Side-chain recognition between a minibinder and a Bacillaceae HTH domain

The surface that the binder covers on its target, a helix-turn-helix (HTH) domain-containing protein from Bacillaceae, is built from several helices, their adjoining loops and a short stretch of strand. It mixes nonpolar side chains with polar and charged ones. All structures and binding outcomes described here come from computational prediction, not measurement.

Target sequence: MKKLTAYNADVQKYMQRNRLSTQKKYEIMDTMRKRVDDTNQSFESLFPSQSKRKGVMDHIVYMLSGNGICKISAETLASKADCSVRTVTDTVRALKQTGEILVAGLADGKNKYVFVLKTHPNFTIIMKEVFYLDT

Starting binder, 88 residues: MIEEEFKNLKENLKYLLTMPISKKYKKEVKKAIKVVKRFEKIYKNYSEEETENFIYFIQYRAIMGDDNDFPEDLGYDELSKLYEELKK

Folding the sequences together gives this model.
């Protein structure tokens, strides 16, 4: 399966003035929880309360609360959440399982995730302008 | 208007303190809160655009981080100097 990638400059265009919102973050979390529960998965099992995995997920969702896209390395997430890089990669896998988060890489950078929120109003334009895909 | 932006940034930074984050990062966030509070006392010495750019710079420094490029046209060096001064 071909890995989805983007150029740093295209991602950075959508990172400018990325005003984060805790209220929007909670709305994203509620939507994600509902989707997971509706598919016979357990949100608590994917992101156990008080776990490092929950902390990593929470930071990613928070960064998505602005413009619906973010870029961050596994090392930065591990440092912020005080966890191993393996915990970060496990969290990313769990995020993919939710069906709510698109995960891509950089074509012109190293070891950085690009996350896109599929339910964000910007999703379609981001896919077209950052990934050059019509959705 | 601008007072609401200061309140929102402080809320965002305080929210980070409730998350399971490292001790090192927690200290950085607490310093960012100090910077916000100190800038709030002097922001009228700056233009509206400069104030908006510095508020965004604080969010960048504390939340988005070095993995993201800072917009070249906003004046990183000047904003960084002010941040370091207010952080003392």
């Amino acid at each position: 399966m071909k890995k989805l990638t983007a150029y740093n400059a295209d991602v950075q265009k959508y990172m400018q003035r990325n005003r984060l919102s805790t209220q929007k973050k909670y709305e994203i979390m509620d939507t994600m929880r509902k989707r997971v529960d509706d598919t016979n998965q357990s949100f608590e099992s994917l992101f156990p309360s008080q776990s490092k995995r929950k902390g990593v997920m929470d930071h990613i969702v928070y960064m998505l609360s602005g413009n619906g896209i973010c870029k961050i390395s596994a090392e930065t997430l591990a440092s912020k959440a005080d966890c191993s890089v393996r915990t970060v990669t496990d969290t990313v896998r769990a995020l993919k399982q939710t069906g709510e988060i698109l995960v891509a890489g950089l074509a012109d950078g190293k070891n950085k995730y690009v996350f896109v929120l599929k339910t964000h109003p910007n999703f379609t334009i981001i896919m077209k302008e950052v990934f050059y895909l019509d959705t | 208007m601008i007072e609401e932006e200061f309140k929102n940034l402080k809320e965002n930074l305080k929210y980070l303190l409730t998350m399971p984050i490292s001790k090192k990062y927690k200290k950085e966030v607490k310093k960012a809160i100090k910077v916000v509070k100190r800038f709030e006392k002097i922001y009228k010495n700056y233009s509206e655009e400069e104030t908006e750019n510095f508020i965004y710079f604080i969010q960048y420094r504390a939340i988005m981080g070095d993995d993201n490029d800072f917009p070249e046209d906003l004046g990183y060096d000047e904003l960084s100097k002010l941040y370091e001064e207010l952080k003392k």

The binder's first helix lies against target L20, T22, K25 and Y62, and the loop after it reaches target K80. Its third helix meets target M15 and N18, and the following loop runs past target K71 and K112. Swaps always refer to the binder, and each mutant is compared with the working design, the best one so far.

The first mutant is S22→N. This loop serine hydrogen-bonds to the backbone of target S79 and K80 and rests against D82. Predicted binding is about the same, and the serine stays. Asparagine keeps these contacts and adds a hydrogen bond to target S79, but binder D67 loses one to target S73, which may offset the gain.

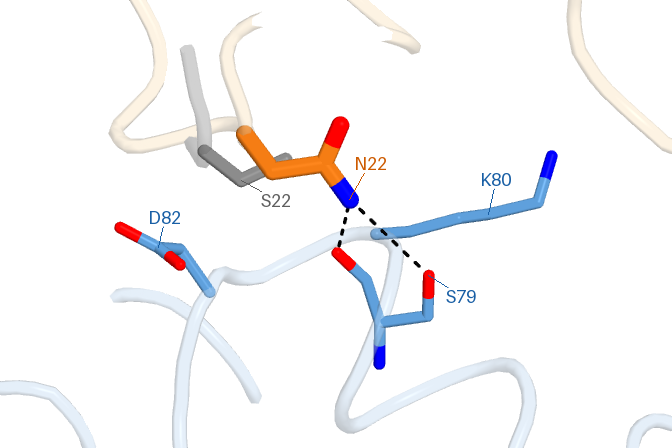
S22→N beside target S79, K80 and D82, with the old side chain gray, the new one orange and target residues blue. Throughout, dashed lines are the polar contacts of just the one model drawn; a bond that most other predictions lack is treated as absent in the text.

In N12→Y/Y25→E, the first-helix asparagine bonds to target Y62 and the L20 backbone, while the second-helix tyrosine lies against target K80. The mutant is predicted to bind worse. The model cannot place it reliably, so contacts offer no explanation and neither swap can be singled out.

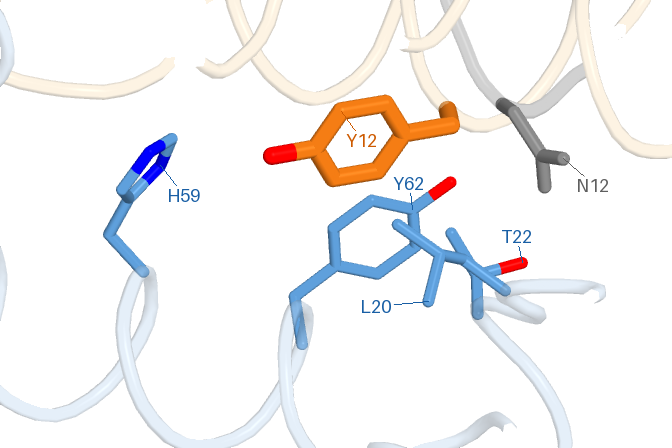
N12→Y with target L20, T22, H59 and Y62.

I21→D replaces a loop isoleucine that only grazes target K80 and A81. This mutant is superior by the score and becomes the working design. The aspartate hydrogen-bonds to target H59, although binder S22 loses touch with target D82. A polar partner for histidine probably serves better than a little-used hydrophobic group.

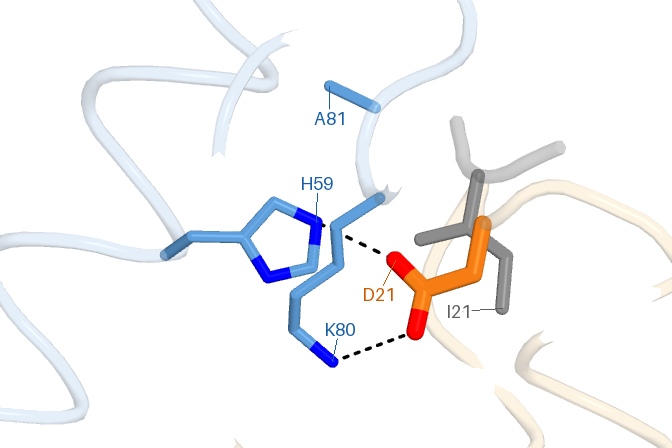
I21→D with target H59, K80 and A81.

E5→Q/N12→D alters the first helix, where the glutamate forms a salt bridge with target R19 and the asparagine bonds to target L20 and Y62. Predicted binding is worse, and no dependable pose emerges. Aspartate lacks the donor group of asparagine, a possible cost, but the effects of the swaps cannot be separated.

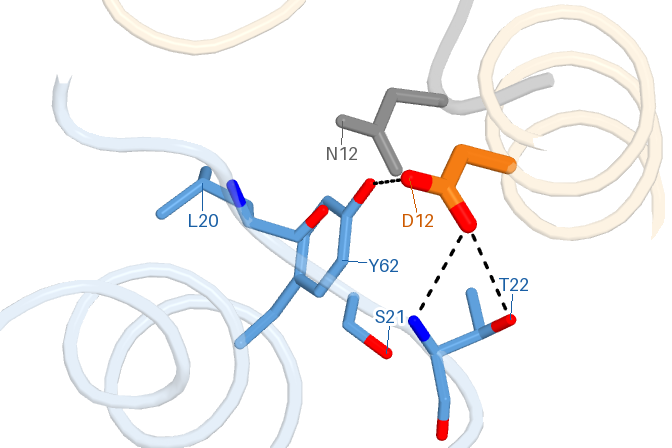
N12→D with target L20, S21, T22 and Y62.

N8→Y/N68→Q changes a first-helix residue that brushes target L20 and a loop residue that now has no lasting contact. The score is essentially unchanged, and neither swap is kept. Neither new side chain engages the target steadily, which fits the result.

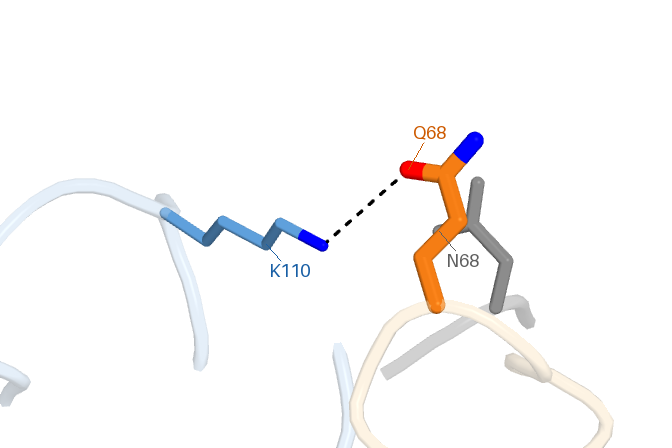
N68→Q near target K110.

The next mutant is N12→Q/P20→L/I63→V. The asparagine bonds to target L20 and Y62. Both loop residues make only glancing contacts, the proline with target K80 and A81, the isoleucine with target L20, M63 and K80. The mutant is predicted to bind better, and all three swaps carry forward. Glutamine packs against target L20, leucine against target H59 and K80, and valine against target L20 and M63. Binder Y56 and Y60 gain hydrogen bonds to target Q12, while binder D21 loses its bond to target H59. Closer nonpolar packing is a plausible cause, though the credit belongs to the set.

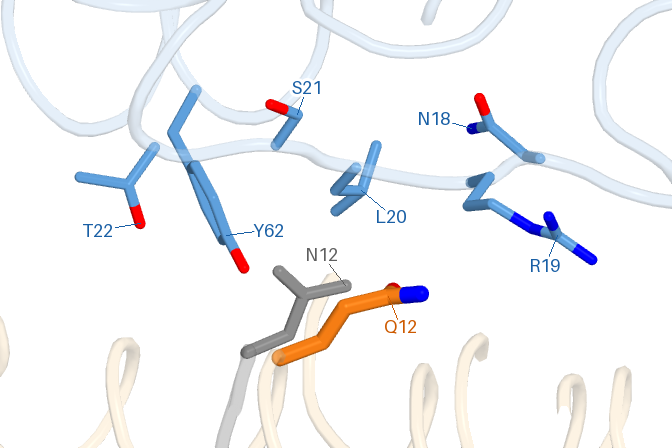
N12→Q with target N18, R19, L20, S21, T22 and Y62.

L20→Y/Y60→I/P71→Y involves that leucine against target H59 and K80, a third-helix tyrosine that bonds to target Q12 and K71 and covers M15, and a loop proline against target Q12. Predicted binding is far worse. Binder Y20 bonds to target H59 but leaves K80, I60 merely skims target N18, and Y71 finds no stable partner. Losing the ring and hydroxyl at position 60 is a likely contributor.

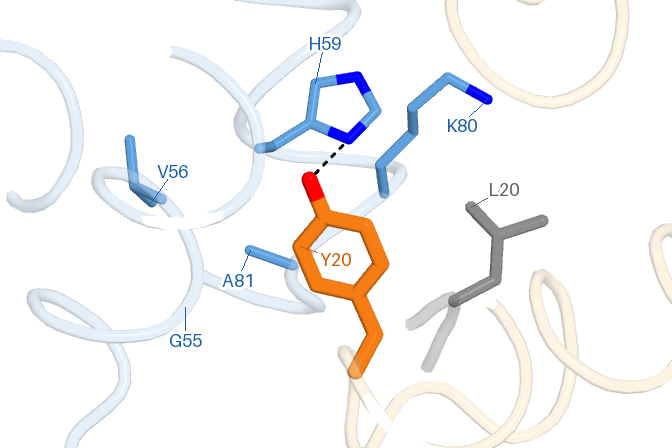
L20→Y with target G55, V56, H59, K80 and A81.

In E5→N/D73→E, the glutamate is by now paired with target R17, and the loop aspartate has no regular partner. The mutant is superior by the score and becomes the working design. Binder N5 only brushes target R19, and E73 stays unengaged. The contacts do not explain the gain, but the salt bridge appears dispensable.

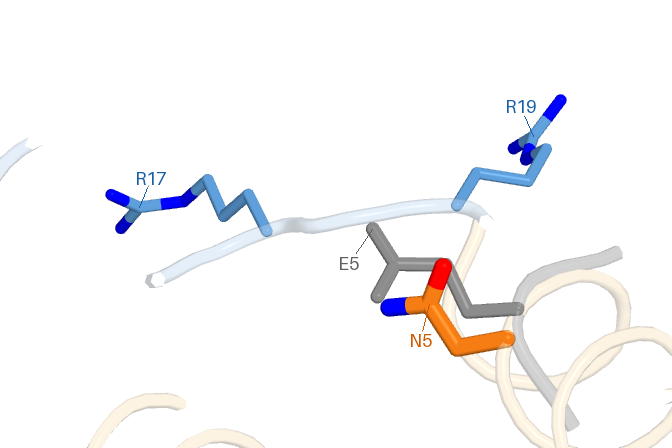
E5→N with target R17 and R19.

D66→G removes a loop side chain in faint contact with target T76 and K112. The mutant is predicted to bind worse. Glycine still grazes target T76, and binder D67 gains a salt bridge with target K112. Added loop flexibility, or less negative charge near the lysines, may account for the loss.

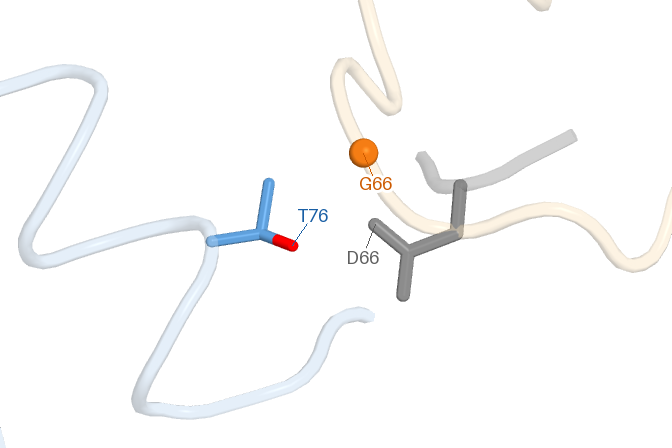
D66→G near target T76, with the old binder laid onto the new pose.

Q12→N/Y25→E replaces the glutamine against target L20 and Y62 and the tyrosine against target S79 and K80. By the score it is far inferior. Asparagine recovers its original bonds, and glutamate bonds to target S79 and forms a salt bridge with K80, yet packing against target L20 from position 12 is gone. Polar bonds seem a poor substitute for packing here. Both mutants containing Y25→E fare worse, though neither isolates it.

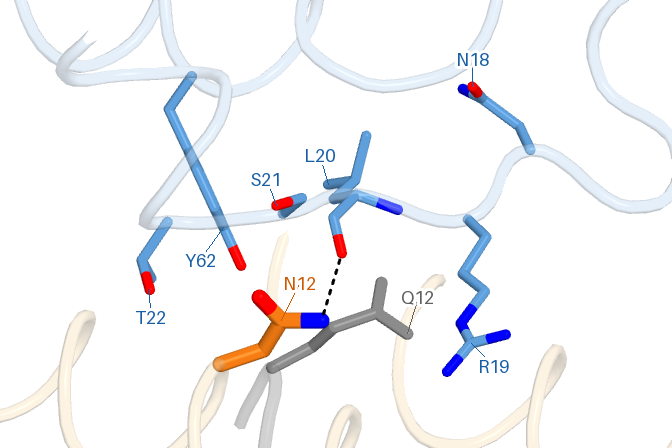
Q12→N with target N18, R19, L20, S21, T22 and Y62.

In Y56→F/M64→F, the third-helix tyrosine bonds to target Q12 and lies against M15 and Q16, and the loop methionine touches target M15 and M63. Predicted binding is worse. Both phenylalanines keep the packing, and F64 also reaches target C70, but the bond to target Q12 goes with the hydroxyl. That loss or the added bulk could be responsible.

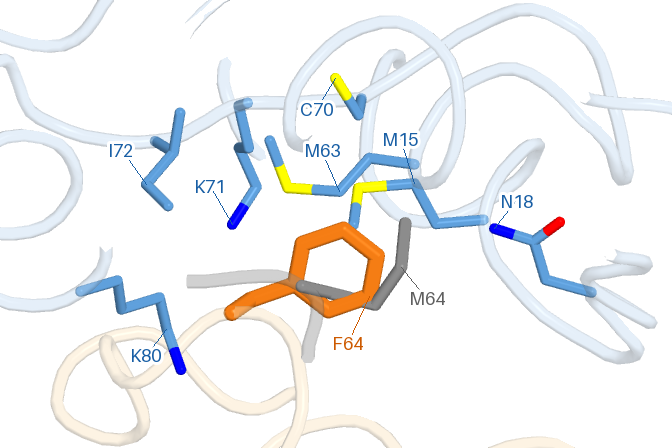
M64→F with target M15, N18, M63, C70, K71 and I72.

L74→H changes a loop leucine that scarcely meets target Q16. The mutant is inferior by the score. Histidine hydrogen-bonds to that glutamine, so the contacts leave the decline unexplained; the leucine may help support the binder's own fold.

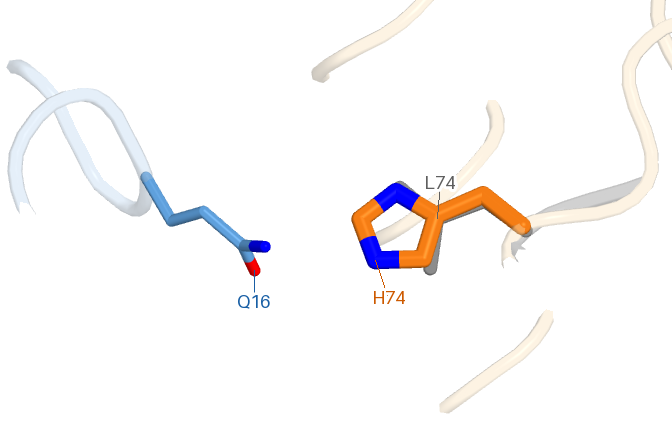
L74→H beside target Q16.

N68→Q now appears alone, replacing an asparagine in light contact with target K112. It is predicted to bind far worse. Glutamine reaches target M15 and the K71 backbone, while binder Q12 loses its backbone bond to target Y62. The longer side chain may shift the binder. Since the same swap was tolerated alongside N8→Y in an earlier design, its effect seems to depend on context.

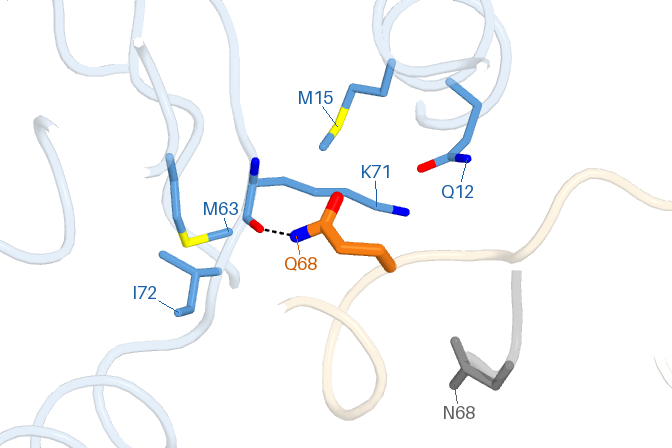
N68→Q with target Q12, M15, M63, K71 and I72, the old binder laid onto the new pose.

E11→K/M64→L pairs a first-helix glutamate that has no steady partner with the methionine against target M15 and M63. The mutant is predicted to bind better, and both swaps are kept. Lysine remains unengaged, leucine settles against target N18 and L20, and binder D66 gains contacts with target I72 and S73. The branched leucine may seat this loop better, although the charge reversal could also contribute.

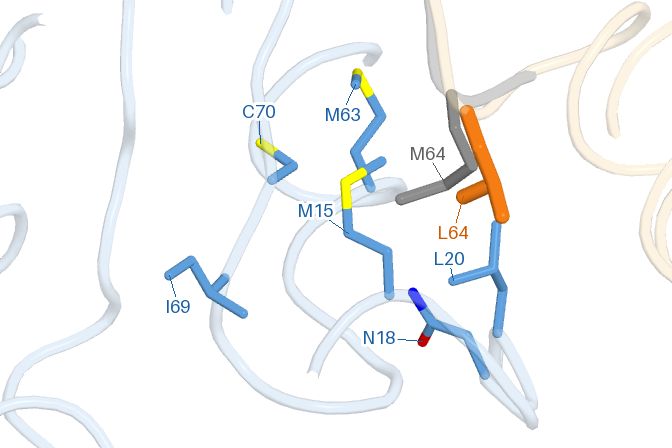
M64→L with target M15, N18, L20, M63, I69 and C70.

Y56→E/D69→R replaces the tyrosine at target Q12, M15 and Q16 and a loop aspartate that forms salt bridges with target K71, K110 and K112. The result is far inferior by the score. Glutamate turns to pair with target R17, and arginine retains only a backbone bond to target Q12. Positive charge facing the lysines is probably costly, as may be the loss of the ring.

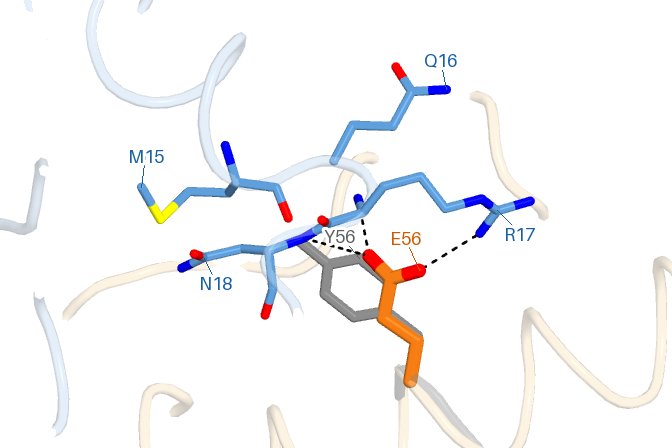
Y56→E with target M15, Q16, R17 and N18, the old binder laid onto the new pose.

L64→A/D69→S shortens the leucine against target N18 and L20 and neutralizes the same lysine-bound aspartate. Predicted binding is far worse. Alanine only skims target T76 and K80, and serine offers a hydrogen bond to target K71 in place of the salt bridges. Lost packing and lost charge pairing are both plausible causes.

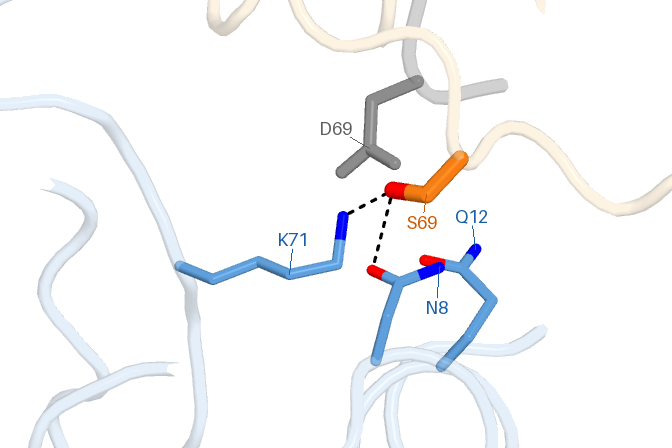
D69→S with target N8, Q12 and K71, the old binder laid onto the new pose.

The best design overall carries E5→N/E11→K/N12→Q/P20→L/I21→D/I63→V/M64→L/D73→E. It is predicted to bind far better than the start, with a confidently modelled interface.

Final binder: MIEENFKNLKKQLKYLLTMLDSKKYKKEVKKAIKVVKRFEKIYKNYSEEETENFIYFIQYRAVLGDDNDFPEELGYDELSKLYEELKK

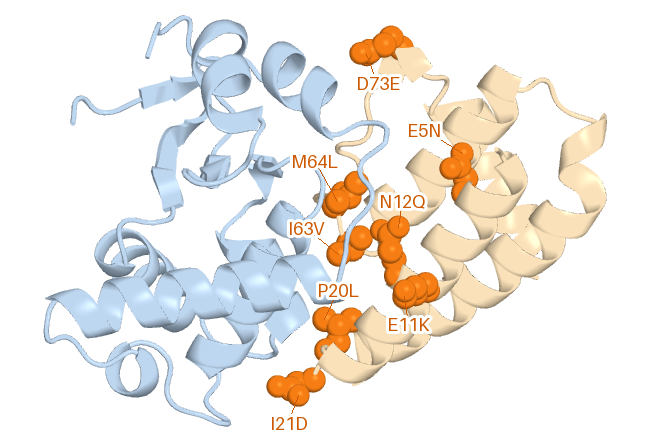
The whole final complex, with the target pale blue, the binder pale orange and side chains that differ from the start as orange spheres.

For this target, the predictions favor close packing around target L20 and Y62, supplied by glutamine at binder position 12, valine at 63 and leucine at 64. Binder Y15 and M19, never varied, also cover target Y62, while binder L20 and Y25 lie along target K80. Tyrosines at binder 56 and 60 offer rings to target M15 and hydroxyls to target Q12. Aspartates at binder 66 and 69 complement the target's lysine patch of K71, K110 and K112, and aspartate is preferred to isoleucine at 21.

The predictions argue against removing that negative charge, replacing the interface tyrosines, cutting position 64 back to alanine, lengthening N68 or placing histidine at 74. Much of this evidence comes from combined swaps and is tentative for any one position. An added hydrogen bond or salt bridge is by itself no assurance of better predicted binding, especially when packing is given up for it.